# A nanobody against a RuvB winged helix domain

The target is a bacterial RuvB C-terminal winged helix domain-containing protein.

Target sequence: MRRCGGDGTITLETARDALEMIQVDSMGLDHIDHKMLDSIIRNFRGGPVGLETIAATIGEESQTIEDVYEPYLLQIGFLQRTPRGRMVTEQAYRHMGIPYPKKQD

Starting nanobody, numbered sequentially along the chain: QVQLQESGGGLVQAGGSLRLSCAGSGRSLGLSQVAWFRQAPGKEREFVSSIWWLDGDPVYRDSVKGRFTIARDNAANAVYLQMNSLKPEDTAVYYCAAEGVEDSKLYWGQGTQVTVSS

Backbone model:
């Protein structure tokens, strides 16, 4: 028995299998997005941090981060550009399930 | 232009200590972060530790917390990585890298080999 698309018909099970292979979360973030946000939070205290430093830390090319990943993160407000580099926002901390570092009281 | 030179690597037995140094030439004081990375043969480069140049606030990857200490020495224009309780899995080429404030470029040293024998 064939696993996918028997008689060329797309089944609900086939669609679910394709989505699971993509492995994106509820905001459409994949594992590189998560690695990027997690790394900035854990390794650079949420920023500011430069593009080349992020790239070096997560093992991606700077151009790929800038062209493929950063635009969406900026659009949804998970990342900000500042004169000193990129910063991860409180909204992104909340999405990642990491306590946002706030001043007490 | 900033140039970085690592030193202090070598061969040490498990449980031993080494102190890596990252010395800057070109006398740039416009750095924002200095970071140590390491790369073992056949593995991806990984972040080890970083320090903010201005306030000296350190960060460590989880696997080295409590064993490694990063510190800045303004008089020597250098950053140090004190590595204690070394394990064979710490074996790697260690690179320092520094981020320029004005140009946002990352400057790399040439690397220093650390080998921890069991």
């Amino acid at each position: 028995m064939r696993r996918c698309g028997g008689d060329g018909t797309i089944t609900l099970e086939t669609a679910r299998d394709a989505l699971e292979m993509i492995q994106v979360d509820s905001m459409g973030l994949d594992h590189i997005d998560h690695k990027m946000l997690d790394s900035i939070i854990r390794n650079f205290r949420g920023g500011p941090v430069g593009l080349e430093t992020i790239a070096a830390t997560i093992g991606e090319e700077s151009q790929t981060i800038e062209d493929v990943y950063e635009p969406y993160l900026l659009q949804i407000g998970f990342l900000q550009r500042t004169p000193r580099g990129r910063m991860v926002t409180e909204q992104a901390y909340r999405h990642m399930g990491i306590p946002y570092p706030k001043k007490q009281d | 232009q900033v140039q970085l030179q690592e030193s202090g690597g070598g061969l040490v037995q498990a449980g031993g200590s080494l102190r890596l140094s990252c010395a800057g030439s070109g006398r740039s004081l416009g750095l924002s972060q200095v970071a140590w990375f390491r790369q073992a043969p056949g593995k991806e480069r990984e972040f080890v530790s970083s320090i903010w140049w201005l306030d000296g606030d350190p960060v460590y990857r989880d696997s080295v917390k409590g064993r490694f200490t990063i510190a800045r020495d303004n008089a020597a224009n250098a950053v140090y990585l004190q590595m204690n309780s070394l394990k064979p899995e710490d074996t790697a080429v260690y690179y320092c890298a520094a981020e320029g404030v004005e140009d946002s470029k990352l400057y790399w040293g040439q690397g220093t080999q650390v080998t921890v024998s069991s």

Every structure here is predicted, and every verdict on binding is computed from those structures rather than measured.

## CDR1 and CDR3

We begin with Q33I, K105I and L106K, which together reduce predicted affinity for the target. In the starting design, the binder's Q33 hydrogen bonds to the backbone of target P48. Its L106 rests against target E52 and makes a backbone hydrogen bond to it, while K105 only grazes that residue. The mutant has no reliable pose, so we cannot tell which mutation is responsible. The starting sequence remains our working design.

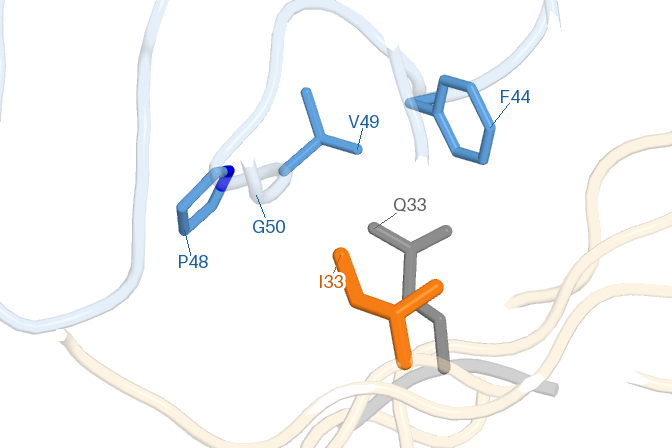
Q33I near target F44, P48, V49 and G50, with the old side chain gray, the new one orange and target residues blue, as in all the close-ups. Here and below, any dashes link polar atoms that lie close in one sampled model; a bond that most other predictions lack is treated as absent in the text.

Here is the binder carrying Q33E and S104G, which is predicted to underperform the working design by a wide margin. Glutamate replaces the amide that bonds to the target's P48 backbone, and glycine replaces a serine at the fringe of target E52. Again the model cannot place the binder with confidence, leaving no new contacts to interpret.

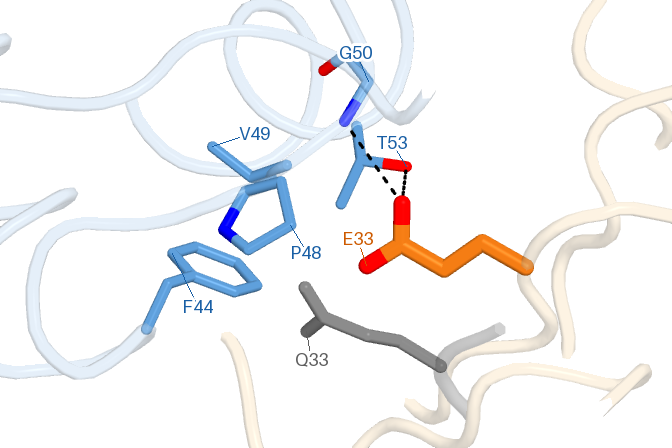
Q33E with target F44, P48, V49, G50 and T53.

## CDR2 and the target surface around F44

The S50M mutant should, by prediction, bind more avidly than the working design. The binder's serine hydrogen bonds to the backbone of target N43, whereas methionine lies against target F44, a natural partner for a flexible, nonpolar side chain. The surroundings adjust too: binder W52 gains a hydrogen bond to the P48 backbone, while binder Q33, E99 and L106 lose bonds to target P48, G50 and E52, respectively. The benefit could come from the packing or from this rearrangement. We carry S50M forward.

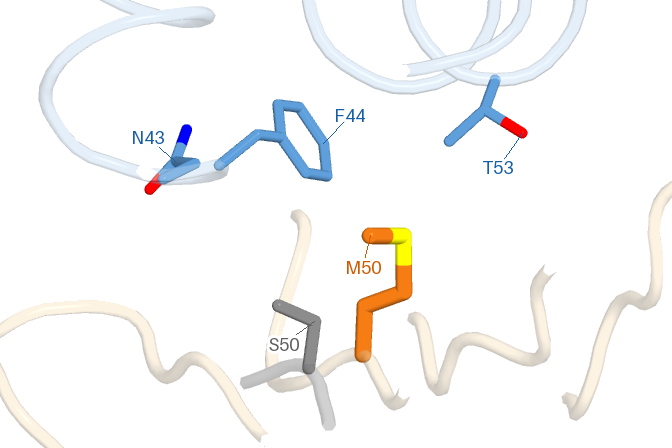
S50M with target N43, F44 and T53.

Substituting L54P, D57T and K105R lowers predicted affinity. In the working design, binder D57 forms a salt bridge with target R45. Threonine makes no lasting contact, binder P58 and V59 also lose hold of that arginine, and binder K65 ends up near it, positive against positive. Positions 54 and 105 have little contact before or after, so the lost bridge is the likeliest cause, though it is not isolated.

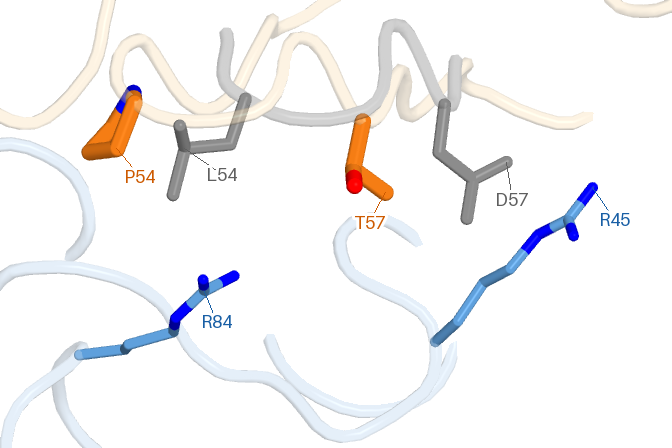
D57T and L54P with target R45 and R84.

With V59W and L106H, the binder falls far behind the working design in predicted binding. Its V59 sits against target F44 and R45, and its L106 against target E52. Tryptophan may be too bulky for the valine's place, but two contacts change at once and no dependable pose emerges.

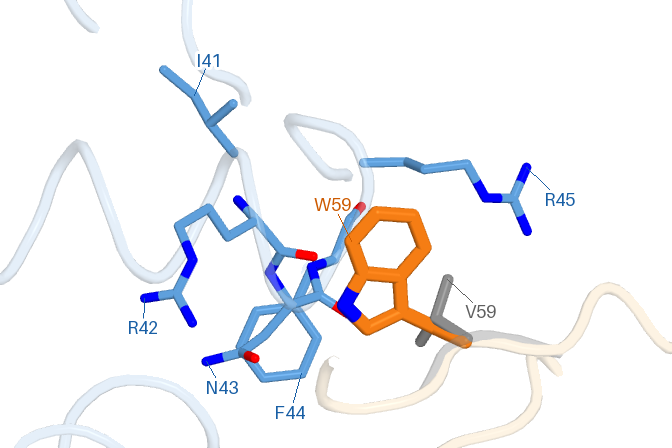
V59W, laid onto the earlier design's pose, with target I41, R42, N43, F44 and R45.

The D57W mutant is expected to bind less avidly, and this time position 57 changes alone. Tryptophan does lie against target R45, but it cannot supply the aspartate's charge. Binder P58 and V59 lose their contacts with that arginine, and W52 loses its bond to target P48, although L106 regains its bond to target E52. We can infer that aspartate helps seat this whole stretch of CDR2.

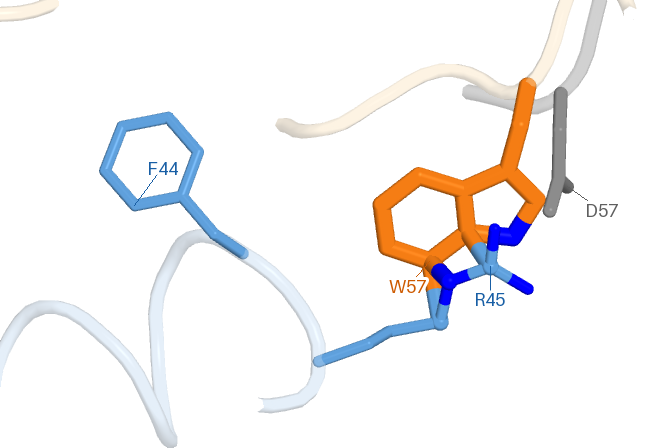
D57W with target F44 and R45.

## CDR1 and the target loop around G50

The Q33V substitution is about neutral with respect to predicted affinity. By now the binder's Q33 hydrogen bonds to the backbone of target G50. Valine touches target F44 instead, and the pose shifts. Binder W52 and D55 pick up target R45, and E99 picks up target V49, while binder F47, W52 and P58 give up contacts with target F44, P48 and R45, respectively. The trades appear to cancel, and we keep glutamine.

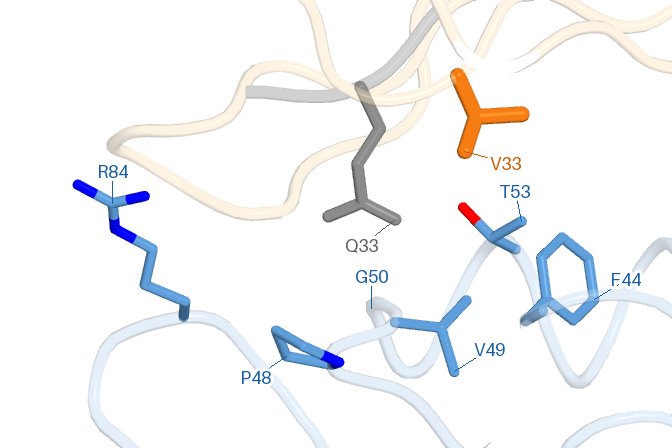
Q33V with target F44, P48, V49, G50, T53 and R84.

Next is the binder carrying S32A, which outperforms the working design in modelled binding. Neither serine nor alanine has a persistent contact with the target, so the contacts do not explain the gain. An effect on the shape of CDR1 is only a guess. S32A joins the working design.

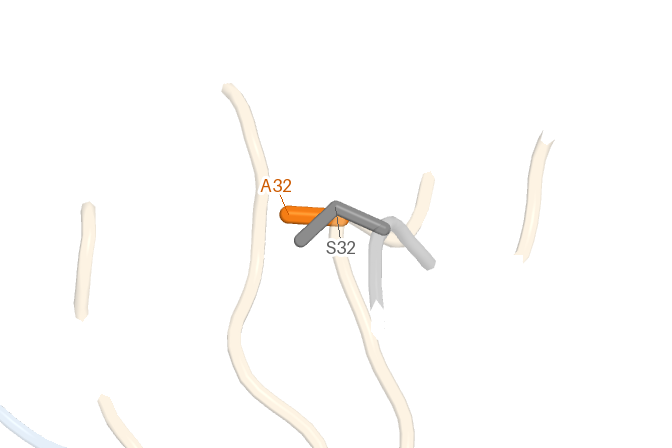
S32A, with no target residue close enough to be drawn.

The Q33E and S104G mutant, made on this background, is predicted to bind more avidly. Glutamate keeps the bond to the target's G50 backbone and adds one to target T53, as suits a carboxylate among hydrogen bond donors. G104 only brushes target E52, just as serine does. Binder W52 gains packing against target F44 and R45, while E99 loses its packing against target E52.

This same pair fares very badly in the starting sequence, so S50M, S32A or both evidently change what it can do. We keep both new mutations, unable to divide the credit between them.

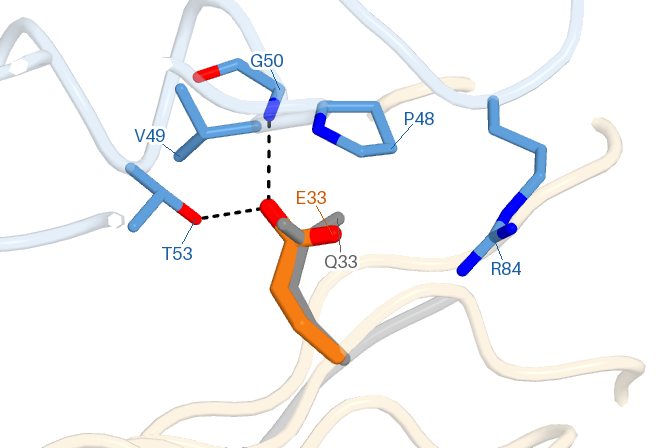
Q33E with target P48, V49, G50, T53 and R84.

## CDR2 and the target's R45 and R84

Together, W53F, L54D and G100L enhance predicted affinity. None of the three original residues holds a stable contact, and neither F53 nor L100 makes one. D54, however, forms a salt bridge with target R84. Binder W52 moves from target F44 and R45 onto R84, and V59 settles against target N43 and F44. The new charge pair is an appealing explanation, although it is not tested alone. All three mutations are carried forward.

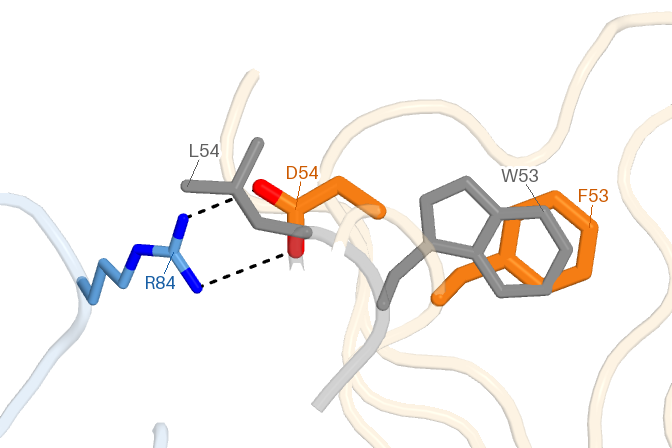
L54D and W53F with target R84.

Now take the binder carrying D54G and D57E, which is predicted to underperform the working design. Glycine gives up the bridge to target R84, while glutamate preserves the one to target R45. That supports a role for D54, though the longer acid at 57 or a more flexible loop may also cost something.

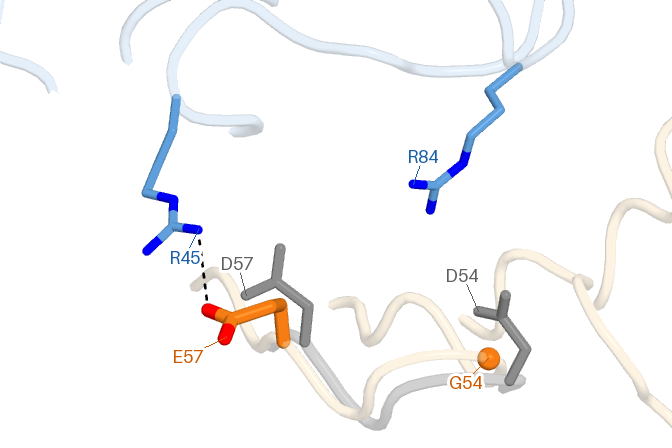
D57E and D54G with target R45 and R84.

## Nonpolar side chains in CDR1 and CDR2

The L31I mutant should bind less avidly, according to the model. The binder's leucine only skims target R84, and isoleucine has no consistent contact. Yet binder E33 loses its hold on target V49 and G50, and V59 loses target N43. New contacts from binder E44 to target K35, and from binder K105 and L106 to target E52, do not compensate. Perhaps branching close to the backbone reshapes CDR1 and displaces E33.

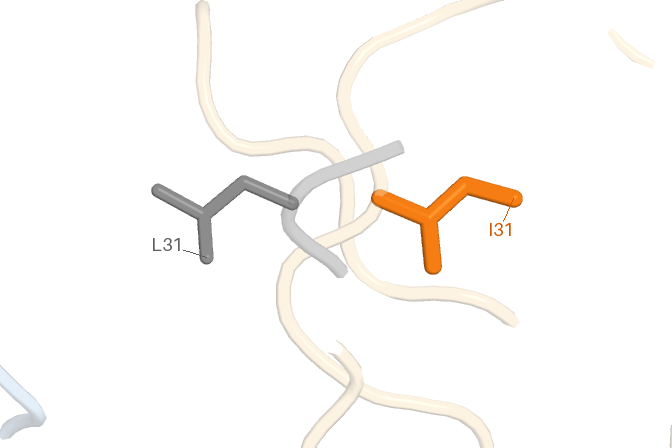
L31I, with the old binder laid onto the new pose and no target residue close enough to be drawn.

The M50S reversion is roughly neutral for predicted affinity. Serine scarcely reaches target F44, where methionine packs, and binder W52 loses its packing against target P48. So methionine helps early on but seems dispensable now, possibly because later mutations steady the interface. The working design retains M50.

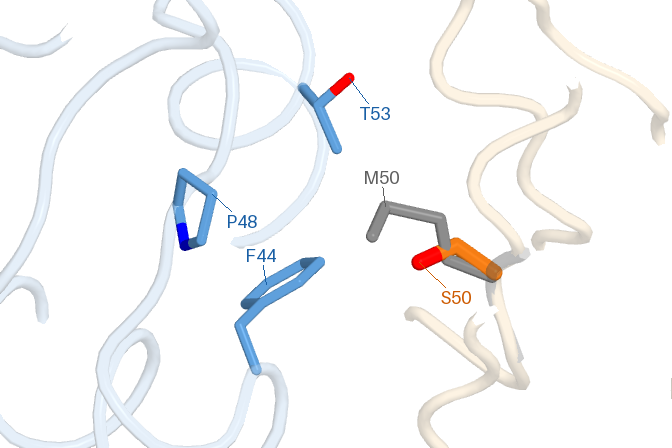
M50S with target F44, P48 and T53.

## Charge and shape across CDR2 and CDR3

Carrying D54E and D57Y, the binder lags far behind the working design in computed binding. Both salt bridges disappear: E54 hardly meets target R84, despite keeping its charge, and Y57 hardly meets target R45. Binder E33, P58 and V59 also lose contacts with target V49, R45 and N43, respectively. Side chain length may matter at 54, although the tyrosine could equally be pulling the loop out of place.

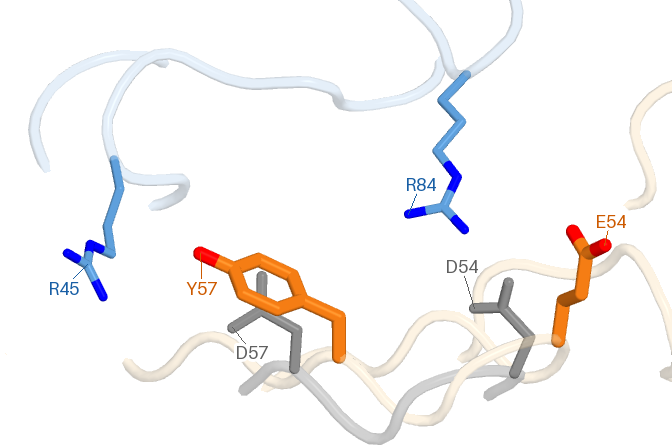
D54E and D57Y with target R45 and R84.

The W52M mutant is expected to bind less avidly. The binder's tryptophan spans target P48 and R84, whereas methionine reaches only P48. A broad aromatic ring suits both a proline ring and an arginine's flat, charged end, and a slender chain apparently cannot serve both.

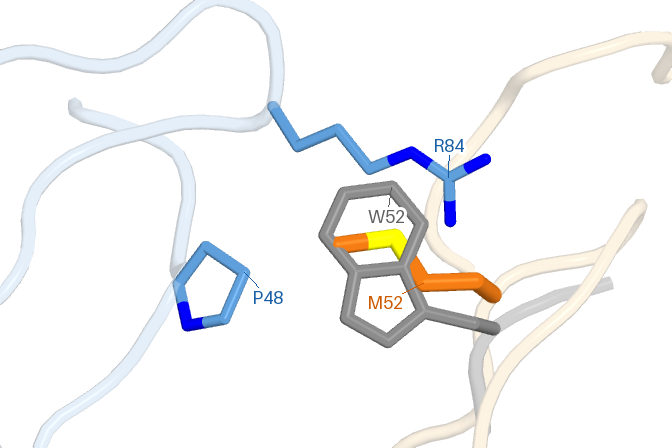
W52M with target P48 and R84.

The substitutions W52D, D57Q and E99T sharply reduce predicted affinity. D52 gains a salt bridge to target R84 but surrenders the tryptophan's packing. Q57 replaces the bridge to target R45 with a glancing touch. Binder E99 lies against target G50 and E52 and hydrogen bonds to the backbones of E52 and T53, as well as to the T53 side chain; the shorter threonine only just reaches T53. Binder E33 also slips off target V49. One new bridge seemingly cannot repay these losses, whose separate costs we cannot assign.

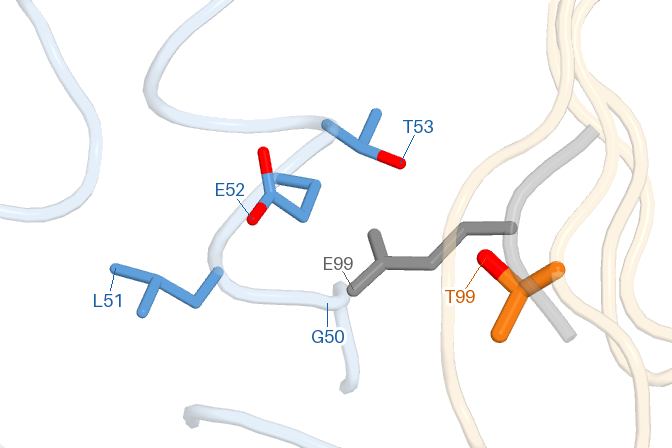
E99T with target G50, L51, E52 and T53.

## What the target wants

The best design carries S32A, Q33E, S50M, W53F, L54D, G100L and S104G. It has a confidently modelled interface and is predicted to bind far better than the start.

Final sequence: QVQLQESGGGLVQAGGSLRLSCAGSGRSLGLAEVAWFRQAPGKEREFVSMIWFDDGDPVYRDSVKGRFTIARDNAANAVYLQMNSLKPEDTAVYYCAAELVEDGKLYWGQGTQVTVSS

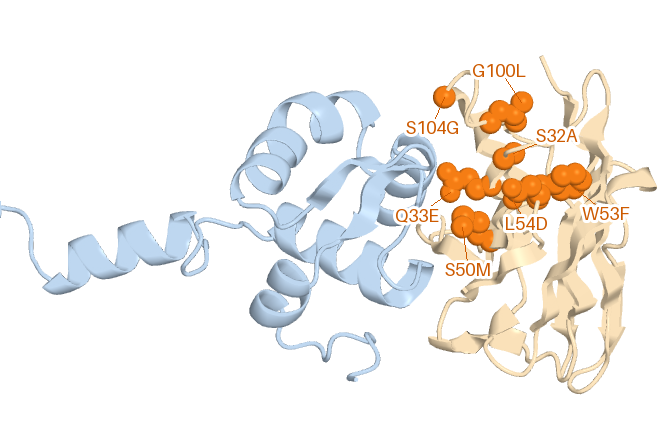
The final complex, with the target pale blue, the binder pale orange and side chains that differ from the start as orange spheres.

The predictions favor aspartates at binder positions 54 and 57, facing target R84 and R45, with tryptophan at 52 spanning target P48 and R84. They favor glutamates at 33 and 99, hydrogen bonding where the target's G50 loop enters the helix bearing E52 and T53, although E33 succeeds only in the later background.

Around these lies a packing surface. Binder F47, M50 and V59 cover target F44, with serine also tolerated at 50 in the final design. Binder P58 bonds through its backbone to target R45, and L106 rests on target E52. In the framework, F37, W108 and the binder's own R45 meet target A56, though these are never varied.

The predictions argue against removing the acid at 57, replacing the ring at 52, or putting isoleucine at 31. Enlarging V59, shortening E99 and altering D54 or L106 also look unfavorable, but only on evidence from combined mutations. Even residues with little target contact, such as 31 and 32, can shift predicted binding, so judge each mutation in the background where it will be used.